The target is the Gnk2-homologous domain of cysteine-rich receptor-like protein kinase 8 from Arabidopsis thaliana.

Target sequence: FYLNHDCPNRTTYSSNSTYSTNLKTLLSSFASRNASYSTGFQNIRAGQTPDRVTGLFLCRGDLSPEVCSNCVAFSVNESLTRCPNQREAVFYYEECILRYSHKNF

Starting nanobody, numbered sequentially like the target: QVQLQESGGGLVQPGGSLRLSCAASGTIPFKGLAGWYRQAPGKERELVASISSDDRTAYAESVEGRFTISRDNVKNTLYLQMNSLKPEDTAMYYCRDLFTDSWGQGTQVTVSS

Structure prediction before any mutation:
Amino acid sequence: FYLNHDCPNRTTYSSNSTYSTNLKTLLSSFASRNASYSTGFQNIRAGQTPDRVTGLFLCRGDLSPEVCSNCVAFSVNESLTRCPNQREAVFYYEECILRYSHKNF
Amino acid sequence: QVQLQESGGGLVQPGGSLRLSCAASGTIPFKGLAGWYRQAPGKERELVASISSDDRTAYAESVEGRFTISRDNVKNTLYLQMNSLKPEDTAMYYCRDLFTDSWGQGTQVTVSS
């Protein structure tokens, strides 16, 4: 399922920062019942400048909501495991893509 | 800050069952994502199951249908019910609270005849 990830070690945040809270809030929303798994796409923001986080997930269009949600939940957990304290990350799975950044997109 | 402690591991025969518990202390834990990971000897730590704040669950393909993650908000405890255990499930099992970025110390599960 996991293919690859990219989290450049150029911009970081501290574990107790407002950015950390905003990122975890955004990522938790992607794993919630209310996430857009039936459409397979969600692009949202959490927090305010300068601590705003933009994030998205995208599932393959031929997947059931259950497969999409499972992939997104795994990618959310893996991003904070493999890319601790990085402001930006992209995770690539066969089923879905997860991306977040301090930059707008 | 949250402290996590796993319990419930042990030695069990194939086909058996175990229930793991992860007790949390400190600030209100498990507000966001929480989960169970496992690490077998010589392998990378892998996510086994996760549960969201509104009880959306996700499972690794290798355990789906056999394991159930749950949470008790009164006791601040995360559970993993493991049924139909296989030798491949032998690993050190860890709980994690994503919101506080906290890990437990692990509990060993050994499935052997």
């Amino acid at each position: 399922f996991y293919l690859n990830h990219d989290c450049p070690n150029r911009t970081t945040y501290s574990s107790n920062s407002t950015y950390s809270t905003n990122l975890k809030t955004l990522l938790s929303s992607f794993a919630s019942r209310n996430a857009s798994y039936s459409t397979g796409f969600q692009n949202i923001r959490a927090g305010q400048t300068p601590d705003r986080v933009t994030g998205l997930f995208l599932c393959r269009g031929d997947l059931s909501p259950e497969v999409c949600s499972n992939c997104v939940a795994f990618s959310v957990n893996e991003s904070l495991t493999r890319c601790p304290n990085q402001r930006e990350a992209v995770f690539y799975y066969e089923e879905c893509i997860l991306r977040y950044s301090h930059k707008n997109f | 800050q949250v402290q996590l402690q796993e319990s419930g591991g042990g030695l069990v025969q194939p086909g058996g069952s175990l229930r793991l518990s992860c007790a949390a202390s400190g600030t209100i834990p498990f507000k966001g994502l929480a989960g169970w990971y496992r690490q077998a000897p010589g392998k990378e730590r892998e996510l086994v199951a996760s549960i969201s704040s509104d009880d959306r669950t996700a499972y690794a393909e290798s355990v789906e249908g056999r394991f159930t993650i749950s949470r008790d908000n009164v006791k601040n405890t995360l559970y993993l019910q493991m049924n139909s255990l296989k030798p491949e499930d032998t690993a050190m099992y860890y709980c994690r609270d994503l919101f506080t970025d906290s890990w437990g110390q692990g509990t060993q599960v050994t499935v052997s005849s």

All structures and mutational effects described here come from computation, and none has been measured experimentally.

The first step, A58I in the nanobody's CDR2, appears to be neutral for predicted binding. Ala58 rests against the target's Asn70 and Phe74, while isoleucine keeps Phe74 and trades Asn70 for Ala73. The binder's Tyr59 loses its backbone hydrogen bond to Asn70, Arg56 picks up a bond to that same residue, and some nearby packing goes. The extra bulk seems to shuffle contacts without net benefit, so the parent sequence stays.

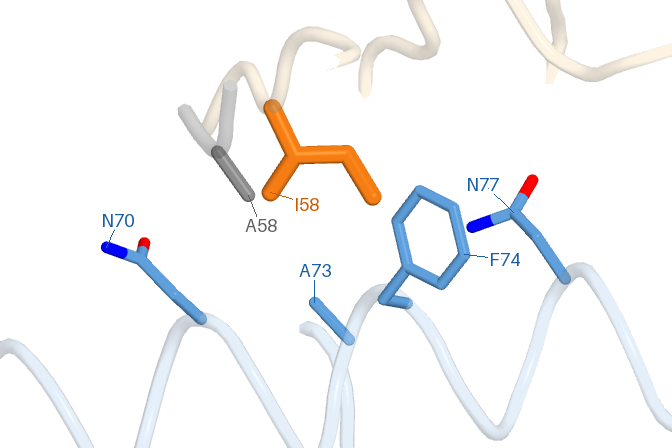
A58I, with the old side chain in gray, the new one in orange, and target residues Asn70, Ala73, Phe74 and Asn77 in blue. In every panel, a dashed line is a polar contact in that particular model; the text follows the consensus of the predictions, so the two can differ.

The binder bearing D54R in CDR2 and L98F in CDR3 is predicted to fall far short of the parent sequence. Asp54 normally sits against the target's loop at Ser32 and Arg33, hydrogen bonding to Arg33, while Leu98 touches target Leu80. The variant has no reliable pose in which to inspect new contacts. Placing an arginine beside Arg33 could well be repulsive, but this step cannot separate the two mutations.

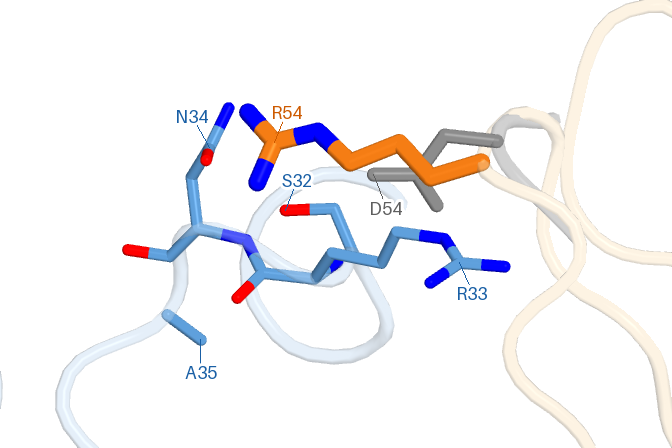
D54R, superimposed on the parent's pose, near target residues Ser32, Arg33 and Asn34.

Next come D55G in CDR2 and R96G in CDR3, and the computed consequence for complex formation is a large loss. In the parent, Asp55 only grazes the target's Arg33, and Arg96 hydrogen bonds to its Thr81. With both side chains gone, the model cannot place the binder with confidence. The missing bond or the extra backbone freedom of glycine could be responsible, and either site may be at fault.

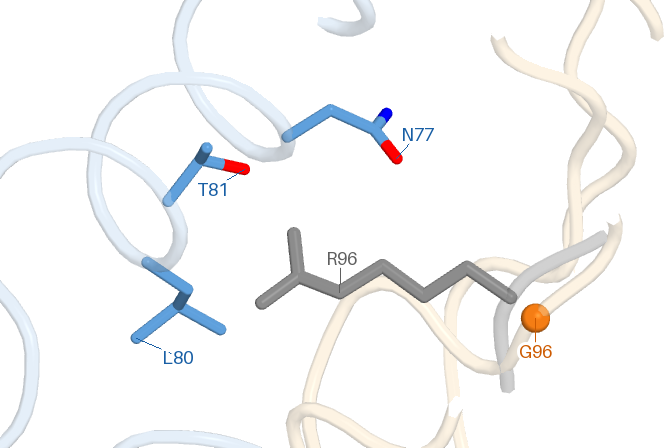
R96G, overlaid on the parent's pose, with target residues Asn77, Leu80 and Thr81.

On its own, D54G appears to compromise predicted binding severely. Again no dependable pose emerges, and here a single mutation accounts for it. Asp54 bonds to the target's Arg33 through its own backbone, and its side chain also reaches the backbone of Arg33. Glycine could in principle keep the former, so I infer that the carboxylate, or the loop shape that aspartate supports, is what matters.

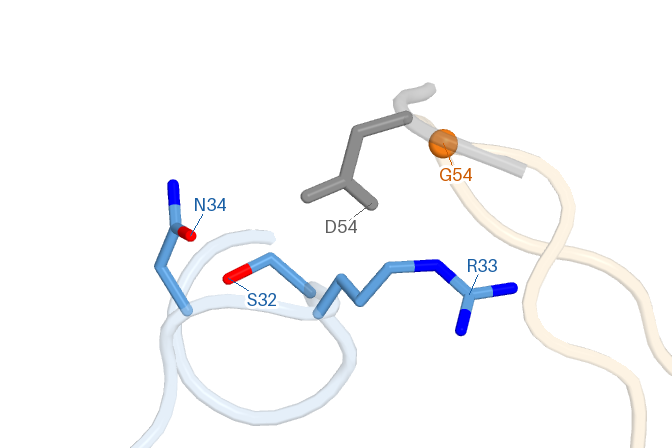
D54G beside the target's Ser32, Arg33 and Asn34.

The binder carrying D54P and D55E also does far worse than the parent sequence in the prediction. No convincing complex forms. Glutamate preserves the charge at position 55, on the fringe of the target's Arg33, whereas proline removes both the carboxylate and the backbone NH at position 54. Given the glycine result, proline is the likelier cause, though it is not tested alone.

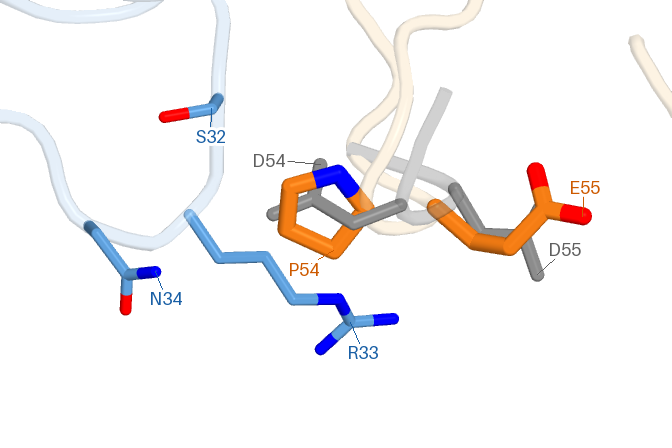
D54P and D55E, placed on the parent's pose, with target residues Ser32, Arg33 and Asn34.

For F99W in CDR3, the predicted effect on the complex is a gain. Tryptophan does what phenylalanine did, lying against the target's Lys24 and keeping a backbone hydrogen bond to it. Elsewhere, the binder's Arg96 settles against Thr81 and its Ser52 slips off Ala31. The broader ring may cover the lysine's aliphatic stem better, although the contacts alone hardly explain the improvement. This variant becomes the parent sequence.

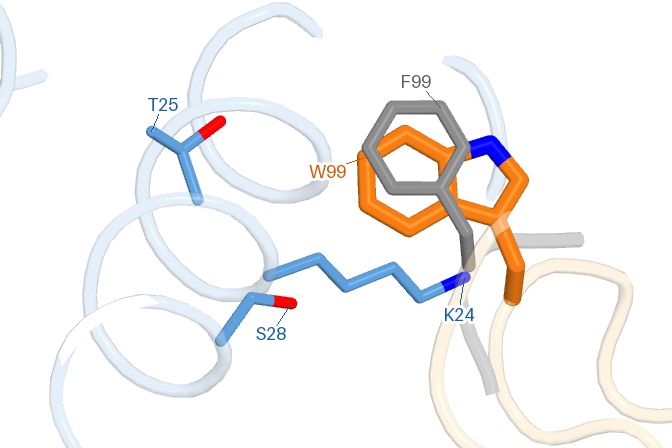
F99W with the target's Lys24, Thr25 and Ser28.

Together, D55Y in CDR2 and D101E in CDR3 appear to leave predicted binding about where it was. Tyr55 makes a backbone hydrogen bond to the target's Arg33. Asp101 had no stable partner, but the longer glutamate reaches target Lys24 and forms a salt bridge. Meanwhile, the binder's Arg56 loses a bond to the Ser69 backbone and Arg96 no longer leans on Thr81. These changes may cancel, and neither mutation is kept.

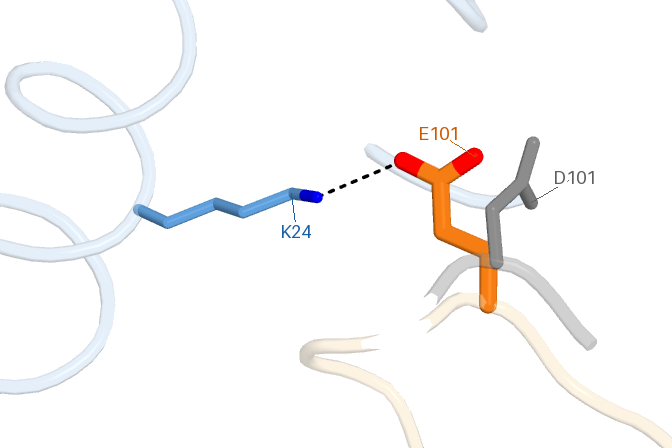
D101E and the target's Lys24.

The binder bearing G32S in CDR1 and L98F in CDR3 is predicted to outperform the parent sequence by a wide margin. Where glycine made no lasting contact, the binder's Ser32 hydrogen bonds to target Ser28. Leu98 reached the target's Asn77 and Leu80, and phenylalanine adds Lys24, Leu27 and Val76, bridging two helical stretches. The binder's Trp99 now spreads onto Thr21 and Thr25, while its Tyr37 and Arg96 give up their bonds to Thr81, with Arg96 turning to the Asn77 backbone.

Filling that largely hydrophobic patch is an attractive explanation, but the serine may share the credit. Both mutations are carried forward. Their success also points to D54R as the trouble in the earlier pairing with L98F.

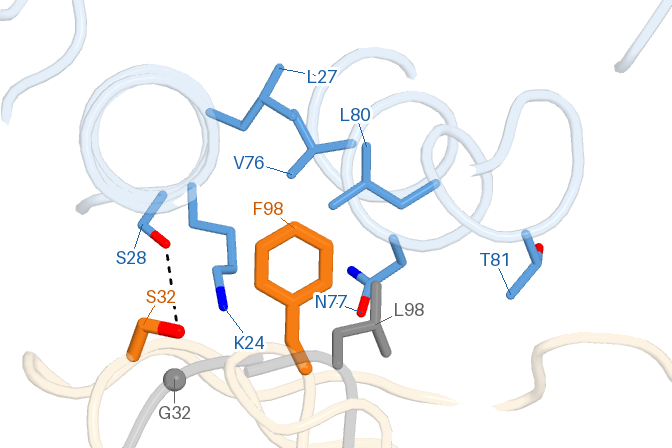
L98F and G32S among target residues Lys24, Leu27, Ser28, Val76, Asn77 and Leu80.

With L33I in CDR1 and R96Y in CDR3, the calculation finds no real difference in complex formation. Ile33 keeps leucine's contact with the target's Ala31 and adds Ser28 and Asn77. Tyr96 rests on Thr81 in place of arginine's bond to the Asn77 backbone. The binder's Ala34 and Tyr37 gain bonds to Asn77, but Phe98 loses touch with it and Asp55 loses a backbone bond to Arg33. Arginine thus seems dispensable at 96 in this pairing, and the parent sequence is unchanged.

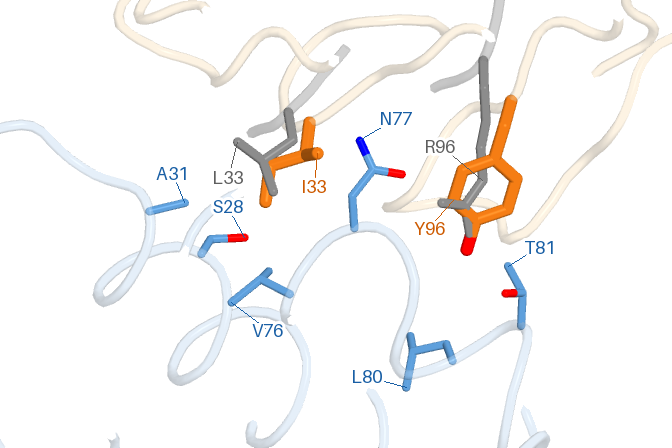
L33I and R96Y with the target's Ser28, Ala31, Asn77 and Thr81.

In the model, F98P appears to weaken binding. Of the patch that phenylalanine covered, proline retains only the target's Leu80. The binder's Ser50, Arg96 and framework Tyr37 all lose hydrogen bonds to Asn77, with Tyr37 shifting to Glu78 and Thr81. Those new polar contacts apparently cannot make up for uncovering Lys24, Leu27 and Val76.

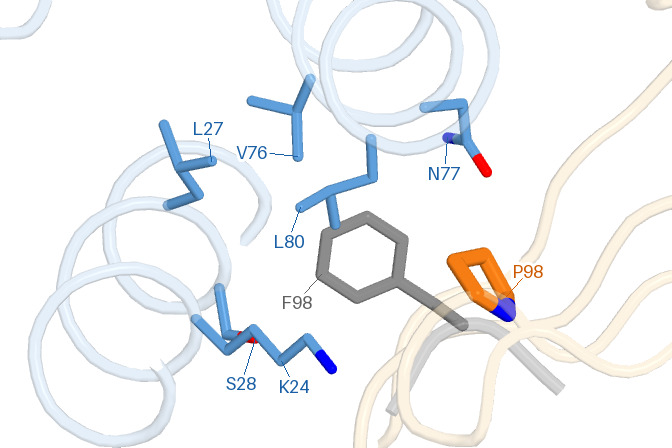
F98P facing target residues Lys24, Leu27, Val76, Asn77 and Leu80.

The binder with F98Y and W99K is predicted to fare much worse than the parent sequence. Tyr98 hydrogen bonds to the backbone of the target's Val76 and still touches Asn77 and Leu80, but lets go of Lys24 and Leu27. Lys99 keeps the backbone bond to Lys24 while losing all of tryptophan's packing, and it brings like charges together. A new salt bridge from binder Glu44 to target Arg82 does not rescue the design. Either mutation could be costly, since both give up contact with the helix carrying Lys24.

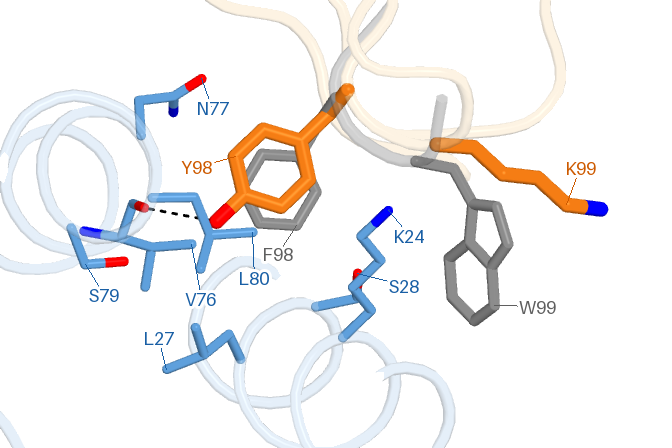
F98Y and W99K with the target's Lys24, Leu27, Val76, Asn77 and Leu80.

The modelled consequence of S52M, in CDR2, is a loss. Serine only brushes the target's Ala31, whereas methionine lies against both Ala31 and Ala73. However, the binder's Asp54 comes off target Ser32, Asp55 loses its backbone bond to Arg33, and Phe98 loses Asn77. The larger side chain probably nudges CDR2 away from the target loop, costing more than its own packing returns.

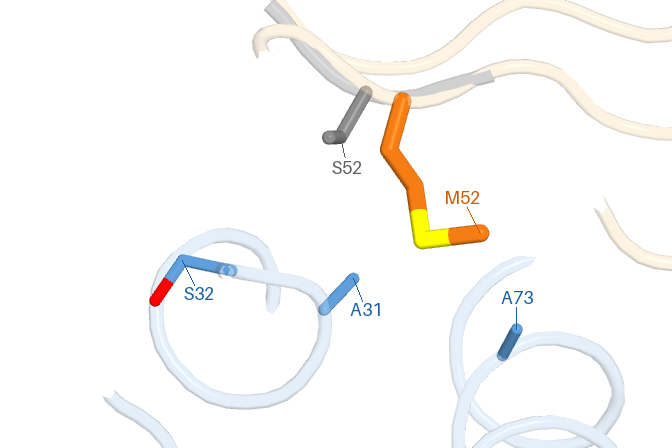
S52M near target residues Ala31, Ser32 and Ala73.

The reversion W99F appears to reduce predicted binding. Phenylalanine preserves the packing and backbone bond at the target's Lys24, but does not reach Thr21 or Thr25. A new contact between binder Leu33 and target Asn77 is not enough to compensate. The exchange now favors tryptophan in both directions, which suggests that this surface rewards the larger ring.

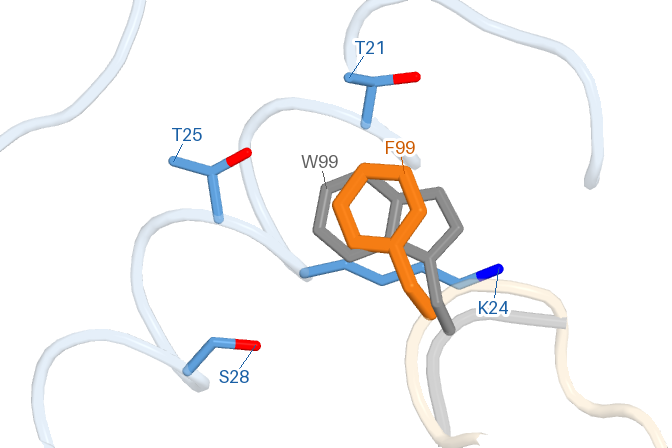
W99F alongside the target's Thr21, Lys24, Thr25 and Ser28.

The binder bearing A58R and F98L drops far below the parent sequence in the prediction. It has no trustworthy pose. Leucine presumably surrenders some of phenylalanine's reach toward the target's Leu27 and Val76, yet earlier designs docked with Leu98. That casts suspicion on the long, charged arginine, which replaces an alanine tucked against target Asn70 and Phe74, though the blame cannot be assigned cleanly.

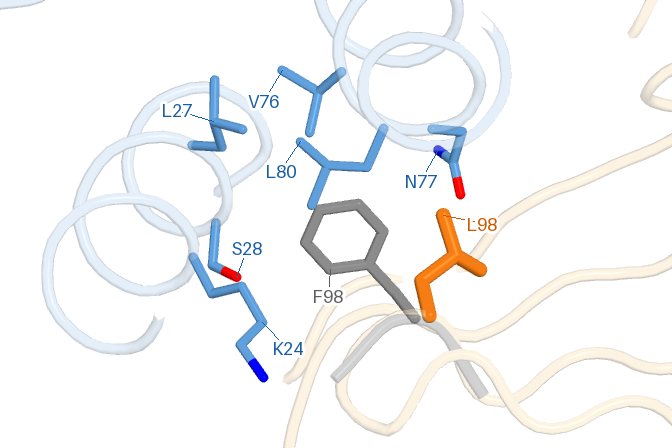
F98L, superimposed on the parent's pose, with target residues Lys24, Leu27, Val76 and Leu80.

D55Y and D101E return on the current parent sequence, and their computed effect on the complex is a gain. Tyr55 simply keeps the backbone bond to the target's Arg33 that Asp55 makes in this parent. Glu101 replaces an aspartate that only skimmed Thr81, forming the salt bridge to Lys24 and now touching Leu80 too, with no contacts lost elsewhere.

The new contacts belong to glutamate, but it is never tested without the tyrosine. Both are carried forward. The pair was neutral before Ser32 and Phe98 entered the binder, so its value seems to depend on the surrounding sequence.

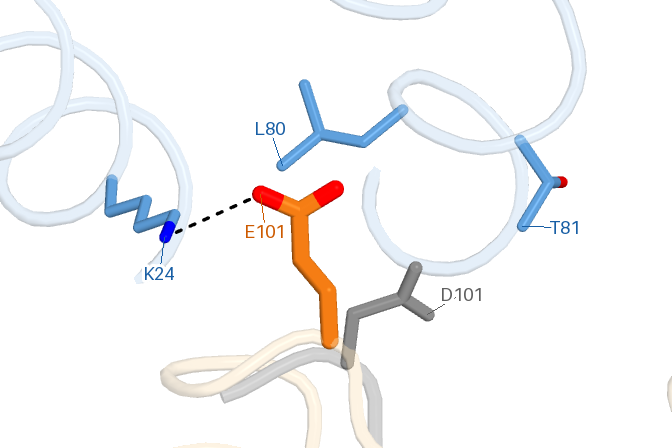
D101E with the target's Lys24, Leu80 and Thr81.

By the calculation, F98I appears to compromise binding badly. Like proline, isoleucine touches only the target's Leu80. The binder's Arg96 loses its bond to the Asn77 backbone, Glu101 leaves Leu80 and Leu47 leaves Glu78, while its Tyr37 again finds Glu78 and Thr81. Hydrophobicity alone is evidently insufficient, and the site probably needs the length and flat face of a phenyl ring.

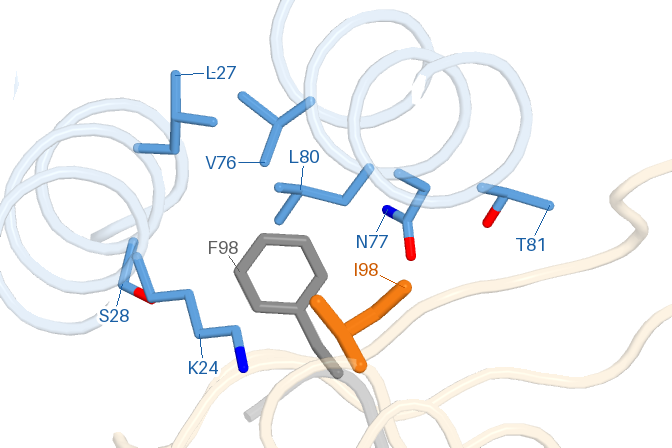
F98I among target residues Lys24, Leu27, Val76, Asn77 and Leu80.

The binder carrying D54L and E101D is predicted to underperform the parent sequence heavily. It cannot be placed with any certainty. Shortening residue 101 probably forfeits the salt bridge to the target's Lys24, but earlier designs docked with aspartate there. Leucine, although close to aspartate in shape, has no side-chain group to bond with the backbone of target Arg33. It is the stronger suspect, as every variant lacking Asp54 has lost its pose.

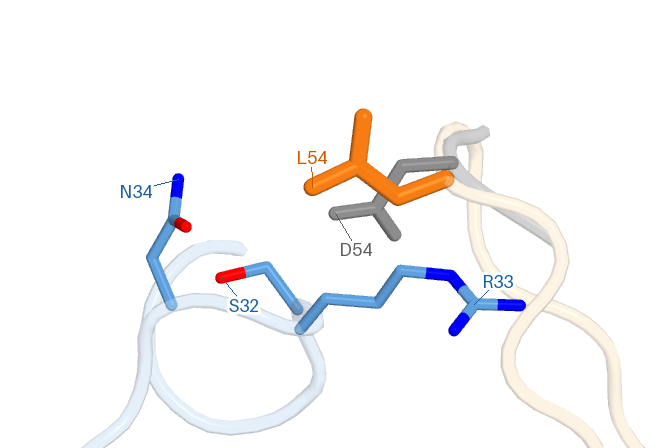
D54L, overlaid on the parent's pose, beside target residues Ser32, Arg33 and Asn34.

The best design overall carries G32S, D55Y, L98F, F99W and D101E. It has a confidently modelled interface and is predicted to bind far better than the starting nanobody.

Final sequence: QVQLQESGGGLVQPGGSLRLSCAASGTIPFKSLAGWYRQAPGKERELVASISSDYRTAYAESVEGRFTISRDNVKNTLYLQMNSLKPEDTAMYYCRDFWTESWGQGTQVTVSS

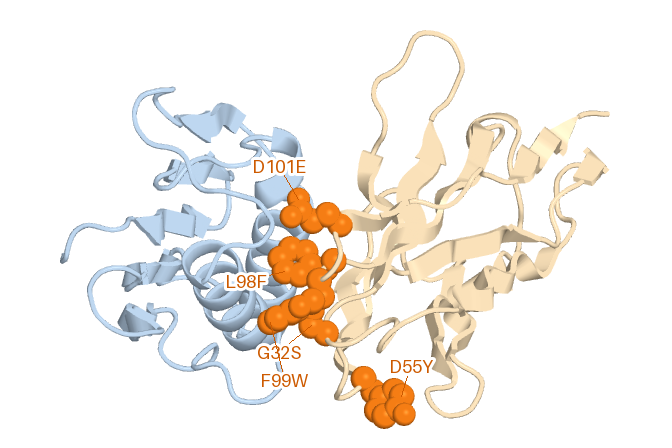
The final complex, with the target in pale blue, the binder in pale orange and the side chains that differ from the start as orange spheres.

The predictions favor a binder that grips this target at both its Arg33 loop and the helical surface around Lys24 and Leu80. At the loop, they favor aspartate at binder position 54, hydrogen bonded to Arg33, with a small residue at 52. On the helices, they favor phenylalanine at 98, spanning the target's Lys24, Leu27, Val76, Asn77 and Leu80, and tryptophan at 99, lying over Thr21, Lys24 and Thr25. Glutamate at 101, long enough to pair with Lys24, and serine at 32, bonded to Ser28, also belong to the preferred design, although each helps only in a pair, with Tyr55 and Phe98 respectively.

Between these sites, the binder's Leu47, Ala58 and Ala60 cover the target's Phe74, and its Arg56 bonds to Ala31, Ser69 and Tyr37. There is some latitude at binder positions 33, 58 and 96, where the tolerated mutations bring no gain. The predictions argue against replacing Asp54, shrinking either CDR3 aromatic or putting methionine at 52. More tentatively, since these come only in pairs, they discourage positive charge at 58 or 99, tyrosine at 98 and glycine at 55 or 96.